# Changing a minibinder against a bacterial synthase

The target is bacterial 2-C-methyl-D-erythritol 2,4-cyclodiphosphate synthase.

Target sequence: MAVRARGHRDRRLRAPRAPPGAARVSARSGIGFDSHRLAEGRRLVLGGVEIEGAERGLEGHSDADVLTHAVIDALLGAAGLGDIGQHFPDTDERYRDADSLELLAHARGLVARDGWAVACLDATVVCEGPRLAPHRESMRATLAGPAGVAPPQVNVKFSTGEGMGFVGRGEGIAAIAIATVER

Starting binder: MPGFFDLEVLEDNAESIFVFFGEDPDDEESRELRRRFEELFERAARDGDGMTPEQIREYIRLVKELVKRNER

Backbone model:
Amino acid sequence: MAVRARGHRDRRLRAPRAPPGAARVSARSGIGFDSHRLAEGRRLVLGGVEIEGAERGLEGHSDADVLTHAVIDALLGAAGLGDIGQHFPDTDERYRDADSLELLAHARGLVARDGWAVACLDATVVCEGPRLAPHRESMRATLAGPAGVAPPQVNVKFSTGEGMGFVGRGEGIAAIAIATVER
Amino acid sequence: MPGFFDLEVLEDNAESIFVFFGEDPDDEESRELRRRFEELFERAARDGDGMTPEQIREYIRLVKELVKRNER
């Protein structure tokens, strides 16, 4: 028997049930891409998670969080709102040293104004080193809230450059993301 | 101007993170983090429109503290 009057009451009484008209859902997807050069003396932040012990981090005006940037790019693309550079230009002082998760929250707000809800996110970080897999669940947790979804709706994958290209040569890290939105 | 987020989504997110990473009720730091989340959500609930941008920043900070603590 639940004695609480508010707060964390059982939400099964509010289980989602699509109204008759809402059963018709329009879905769209967007793709995002970002890359940043590795440099000495920088923190390595990916998906809002600082990778402790990393010898190098990523260059950029913000925290250079290439994973979060790719997710933002994908969300904007899904909503037909352009790309991350149009909304958060490097030349805008409001975003100097910004936390990329705050930019993600902002981008999600823009998407929501058009009536879109984020359904899921899927991303791949292409990184020769350090190993990122131990941080997968933390990245899912940090990305989910700002994107307006639960952690199971965020998937993060890791791949190397296989010794090829700028990633394989250790020059930088890249990220690719897909976002699906619906209304 | 209303907030940008459904409060229930962020409340469920926080609870999910605590459950996933394993909350230790005997650990004072763990209890303090939960209290700070609860205070944040109580303030947002009083506003009735979800979270403001400032509250979203606080949410992000708290989530980062929680995940960092659990990676140690």

Every structure and every shift in binding described here is computed, not measured.

## F4W+E71F

How would F4W+E71F alter the binder's engagement with the target?

Prediction: It weakens engagement greatly.

In the parent sequence, Phe4 rests against target Gly109 and makes a backbone hydrogen bond to Arg108, while binder Glu71 hydrogen-bonds to target His135 and Ser138. Phenylalanine's side chain cannot replace Glu71's bonds, but the new design cannot be placed reliably, so the cause stays open.

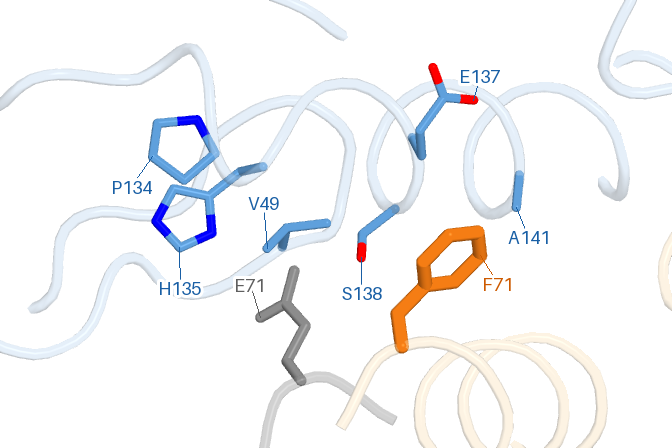
E71F, with the old side chain gray, the new one orange, and target residues including His135 and Ser138 blue. Only one of the repeated predictions is pictured each time, with dashes for its possible hydrogen bonds; some don't hold up in repeat predictions, and the text doesn't count them.

## D12A+E71Q

Does binding survive D12A+E71Q intact?

Prediction: No, it weakens.

Binder position 12 has no lasting target contact before or after. Gln71 keeps the hydrogen bond to target His135 but loses Ser138, suggesting that glutamate's carboxylate suits this polar pair better than a neutral amide.

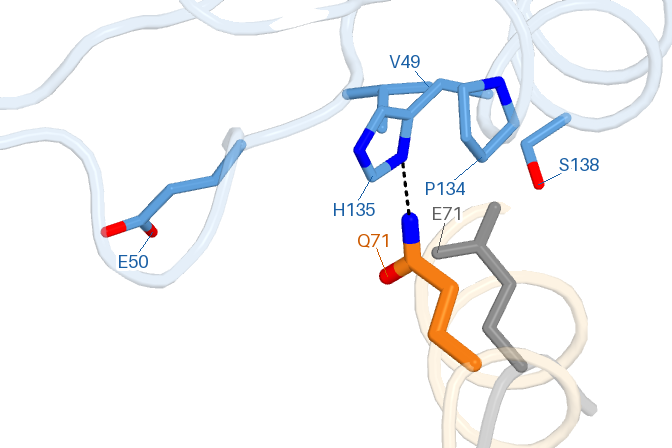
E71Q beside target His135 and Ser138.

## F20Y+I60V

If F20Y+I60V were made, would binding suffer?

Prediction: Yes, severely.

Tyr20 gains hydrogen bonds to target Glu137 and Arg140, but the shorter Val60 loses target Pro146. The binder shifts, and its Phe4 and Phe5 let go of target Arg108. New polar bonds apparently do not make up for the lost contacts.

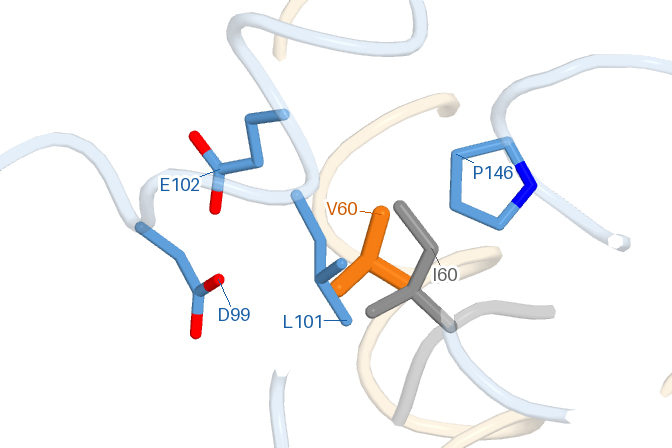
I60V near target Leu101, Glu102 and Pro146.

## V63H+E71H

What would V63H+E71H do to engagement?

Prediction: It weakens engagement sharply.

Val63 sits against target Thr142; His63 stays there and adds hydrogen bonds to the target backbone. His71, however, holds neither of glutamate's partners. The binder moves, and its Arg57 loses a salt bridge to target Glu102. Crowding at 63 and lost bonds at 71 are both plausible causes.

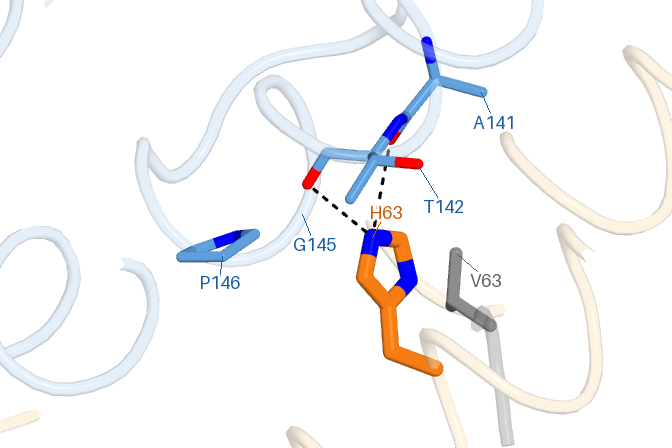
V63H beside target Ala141, Thr142 and Gly145.

## E8L+I56R

Does binding come through E8L+I56R intact?

Prediction: No, it declines.

Uncharged Leu8 gives up Glu8's salt bridge with target Arg14, and Arg56, like isoleucine, only grazes target Ala105. The binder resettles, gaining some packing but losing contacts with target Gly145 and Pro146. Either change could be responsible.

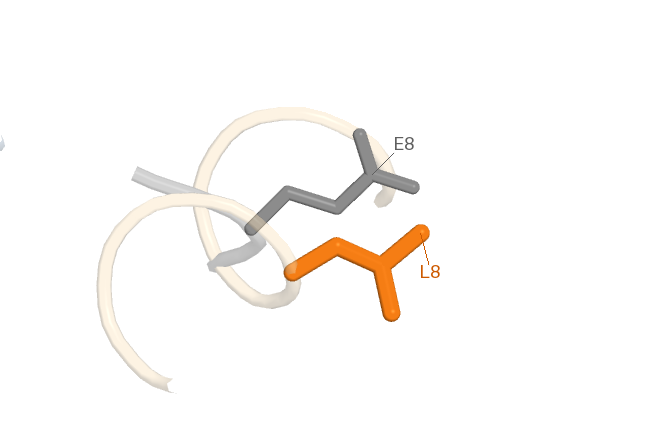
E8L, with the old binder overlaid on the new pose and no target residue near enough to draw.

## R57K+E71Q

With R57K+E71Q, would binding suffer?

Prediction: Yes, it would.

Lys57 still touches target Glu102 but loses arginine's salt bridge, so positive charge alone seems insufficient. Gln71 again drops target Ser138, and binder Lys68 loses its salt bridge to target Glu52.

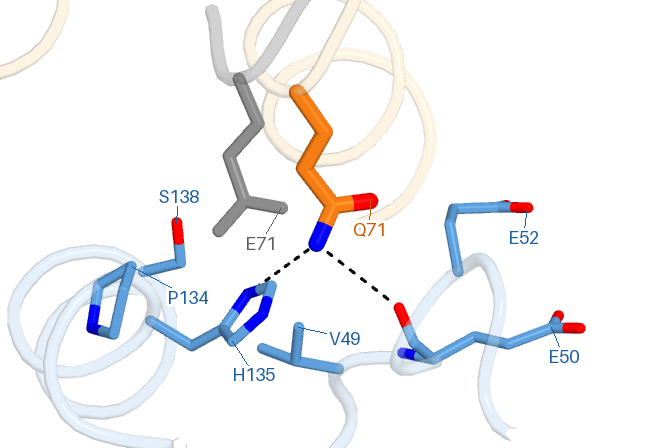
E71Q near target Glu52, His135 and Ser138.

## F20W+I60Y

How would F20W+I60Y affect engagement?

Prediction: Engagement becomes much weaker.

Both larger side chains reach further: Trp20 to target Arg140, Pro151 and Pro152, and Tyr60 to target Ala105. Yet the binder is displaced, pulling its Leu10 off target Gly145 and its Lys64 off target Gly48. The extra bulk may spoil the wider fit.

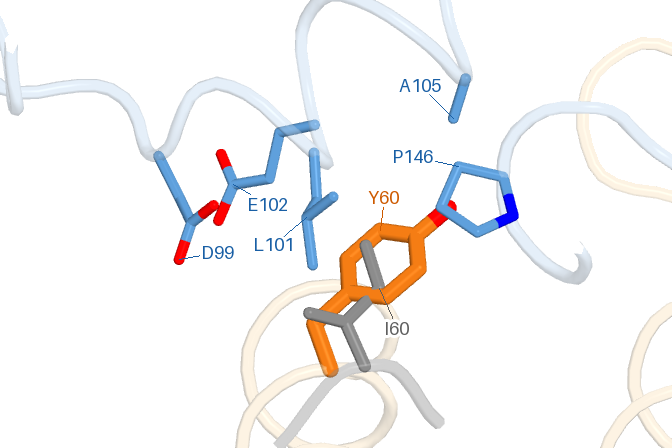
I60Y among target Leu101, Glu102, Ala105 and Pro146.

## N13S+K64R

Does binding survive N13S+K64R intact?

Prediction: Yes, and it improves.

Asn13 hydrogen-bonds to the backbone of target Val149; the smaller Ser13 bonds to that of Gly145 too. Arg64 keeps lysine's salt bridge with target Asp99 and turns simple contact with target Gly48 into a hydrogen bond to its backbone. Binder Ile17 and Phe20 also meet target Pro151.

Both new side chains seem suited to exposed backbone, though their contributions cannot be separated. This design becomes the parent sequence.

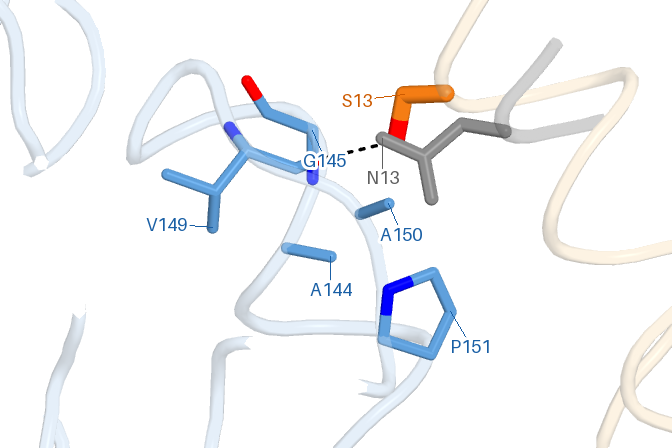
N13S beside target Gly145 and Val149.

## F4W+Y59P

If F4W+Y59P were made, would binding suffer?

Prediction: Yes, badly.

Trp4 keeps target Gly109 and Leu110 but loses Arg113. Pro59 abandons tyrosine's contact with target Gly145, and the binder shifts. Proline lacks the backbone NH that a helix relies on, so it may distort the binder's third helix.

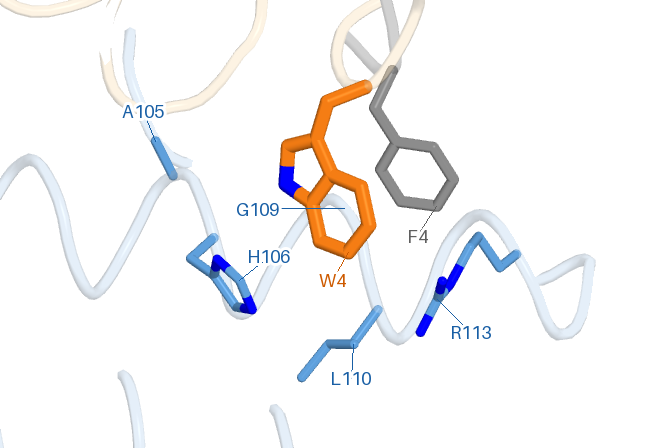
F4W near target Gly109, Leu110 and Arg113.

## I17M+F21N

How would engagement respond to I17M+F21N?

Prediction: It falls steeply.

Met17 retains target Ala141 but loses Pro151. Small, polar Asn21 leaves target Glu137 and Ala141, where phenylalanine lay. The binder moves, perhaps because its first helix has lost nonpolar support.

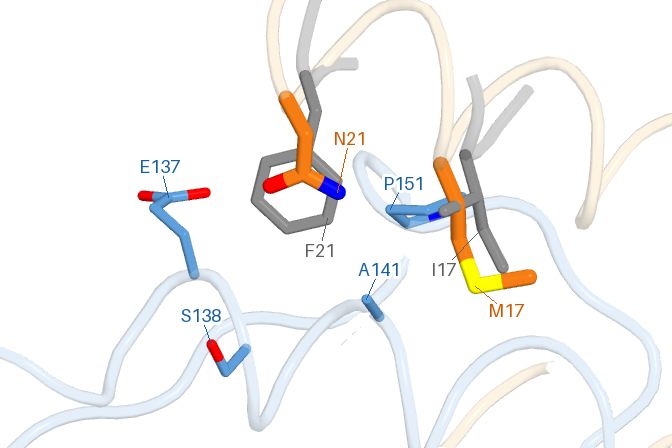
I17M+F21N near target Glu137, Ala141 and Pro151.

## I56A+V67W

Does binding withstand I56A+V67W?

Prediction: No, it weakens drastically.

In the parent sequence, Ile56 merely brushes target Ala105, while Val67 nestles against target Ser138 and Thr142. Tryptophan may be too large there, but no dependable model of the new complex emerges to check this.

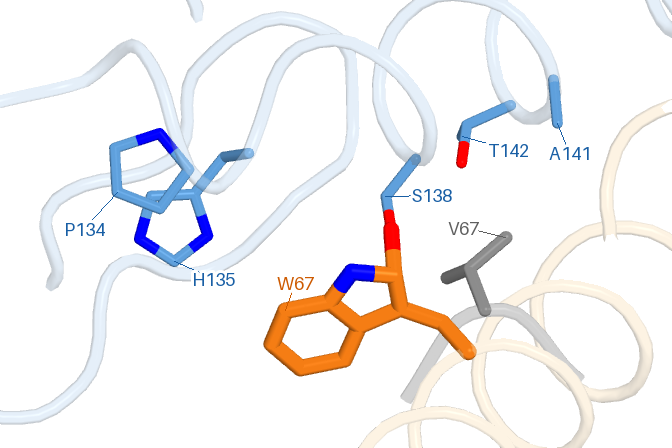
V67W near target Ser138 and Thr142.

## F4Q+S13L

Would binding suffer under F4Q+S13L?

Prediction: Yes, heavily.

Gln4 forfeits phenylalanine's packing against target Gly109, Leu110 and Arg113. Leu13 touches target Gly145 and Pro151 but has no hydroxyl to bond to their stretch of backbone. The binder shifts, and both positions appear to have lost useful chemistry.

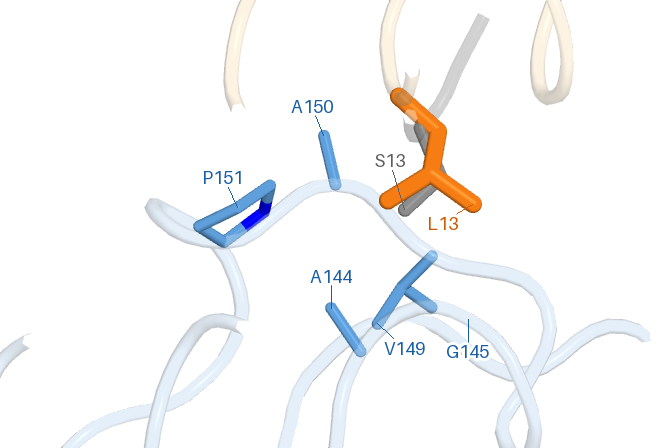
S13L beside target Gly145, Val149 and Pro151.

## R57V+V67Q

How would R57V+V67Q alter engagement?

Prediction: It weakens engagement greatly.

Val57 cannot form a salt bridge with target Glu102. Gln67 leaves target Ser138 and Thr142 to bond with the Gly48 backbone. As the binder moves, even its distant Phe4 loses packing, suggesting that the disturbance spreads across the interface.

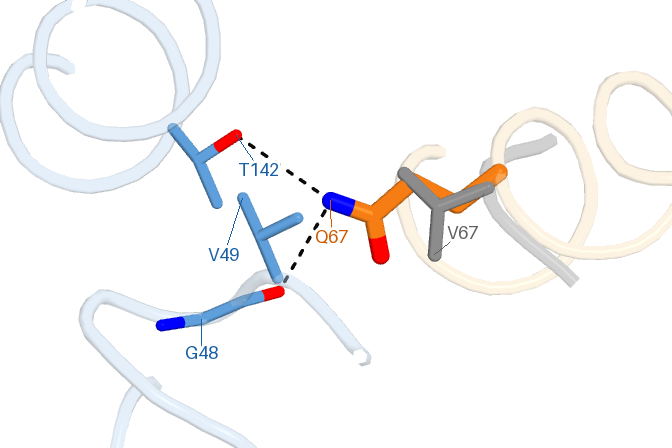
V67Q near target Gly48, Val49 and Thr142, with the old binder overlaid on the new pose.

## E8Q+V9I

Does binding remain intact after E8Q+V9I?

Prediction: Yes, it is about the same.

Gln8 loses the salt bridge that Glu8 now makes with target Arg11, while Ile9 lies against target Gly148 as valine does. That bridge may therefore matter little. With no clear gain, the parent sequence stays.

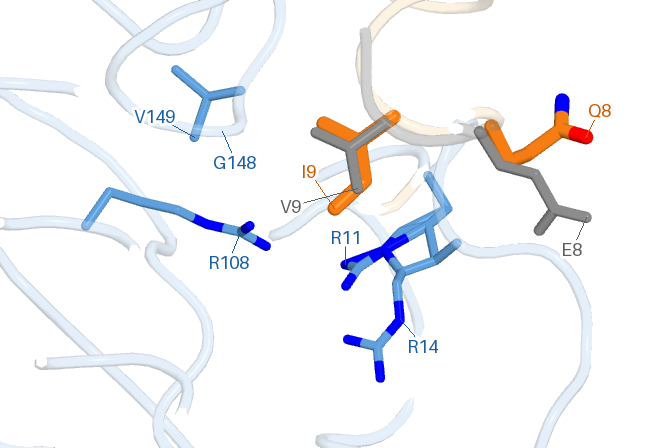
E8Q+V9I near target Arg11, Arg14 and Gly148.

## L10Y+I56M

If L10Y+I56M were made, would binding suffer?

Prediction: No, it would improve.

Leu10 touches target Gly145; Tyr10 instead lies against target Pro146 and Gly148 and hydrogen-bonds to the Pro146 backbone. Met56 settles onto target Ala105, which isoleucine hardly reaches. Tyrosine's hydroxyl-bearing ring and methionine's flexible length may both help. Both changes are kept.

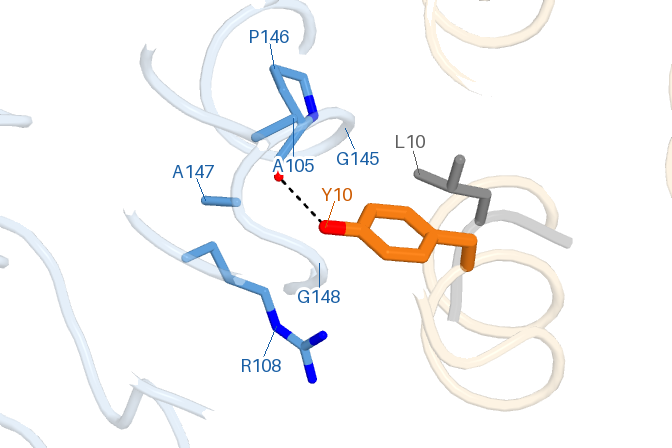
L10Y beside target Gly145, Pro146 and Gly148.

## L10Y+N13S+I56M+K64R

These four changes give the best design, predicted to bind far better than the start, with a confidently modelled interface.

Final binder: MPGFFDLEVYEDSAESIFVFFGEDPDDEESRELRRRFEELFERAARDGDGMTPEQMREYIRLVRELVKRNER

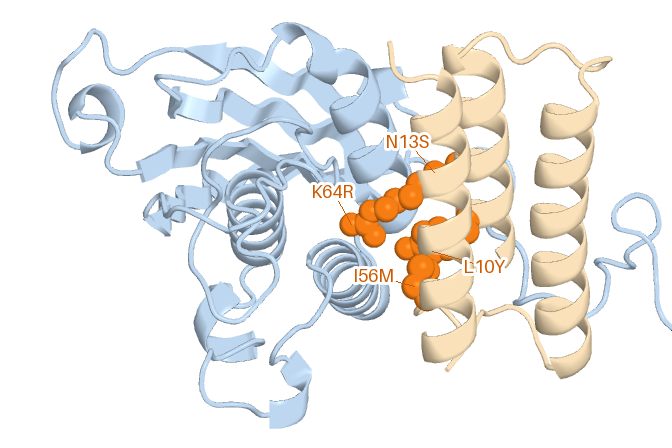
The final complex, with the target pale blue, the binder pale orange and the changed side chains as orange spheres.

## What does this target want from a binder?

Because changes come in pairs, preferences at single positions are inferences.

The predictions favor hydrogen bonds to the target's backbone: from a small serine at binder position 13 and tyrosine at 10, along target Ala144 to Val149, and from arginine at 64, to target Gly48. They also favor keeping salt bridges from binder Arg57, Arg64 and Lys68 to target Glu102, Asp99 and Glu52, respectively.

For packing, they favor the binder's phenylalanines at 4, 5, 20 and 21, isoleucines at 17 and 60, methionine at 56, tyrosine at 59 and compact valine at 67. Position 9 accepts valine or isoleucine. Binder Glu71 seems worth keeping, since every design replacing it fares worse, although it has no steady contact in the final model.

They disfavor designs with extra bulk at binder positions 4, 13, 20, 60, 63 or 67, polar amides replacing Phe4 or Phe21, or proline at 59. Above all, avoid trading the overall fit for local contacts: every design here that shifts the binder's placement is predicted to bind less well.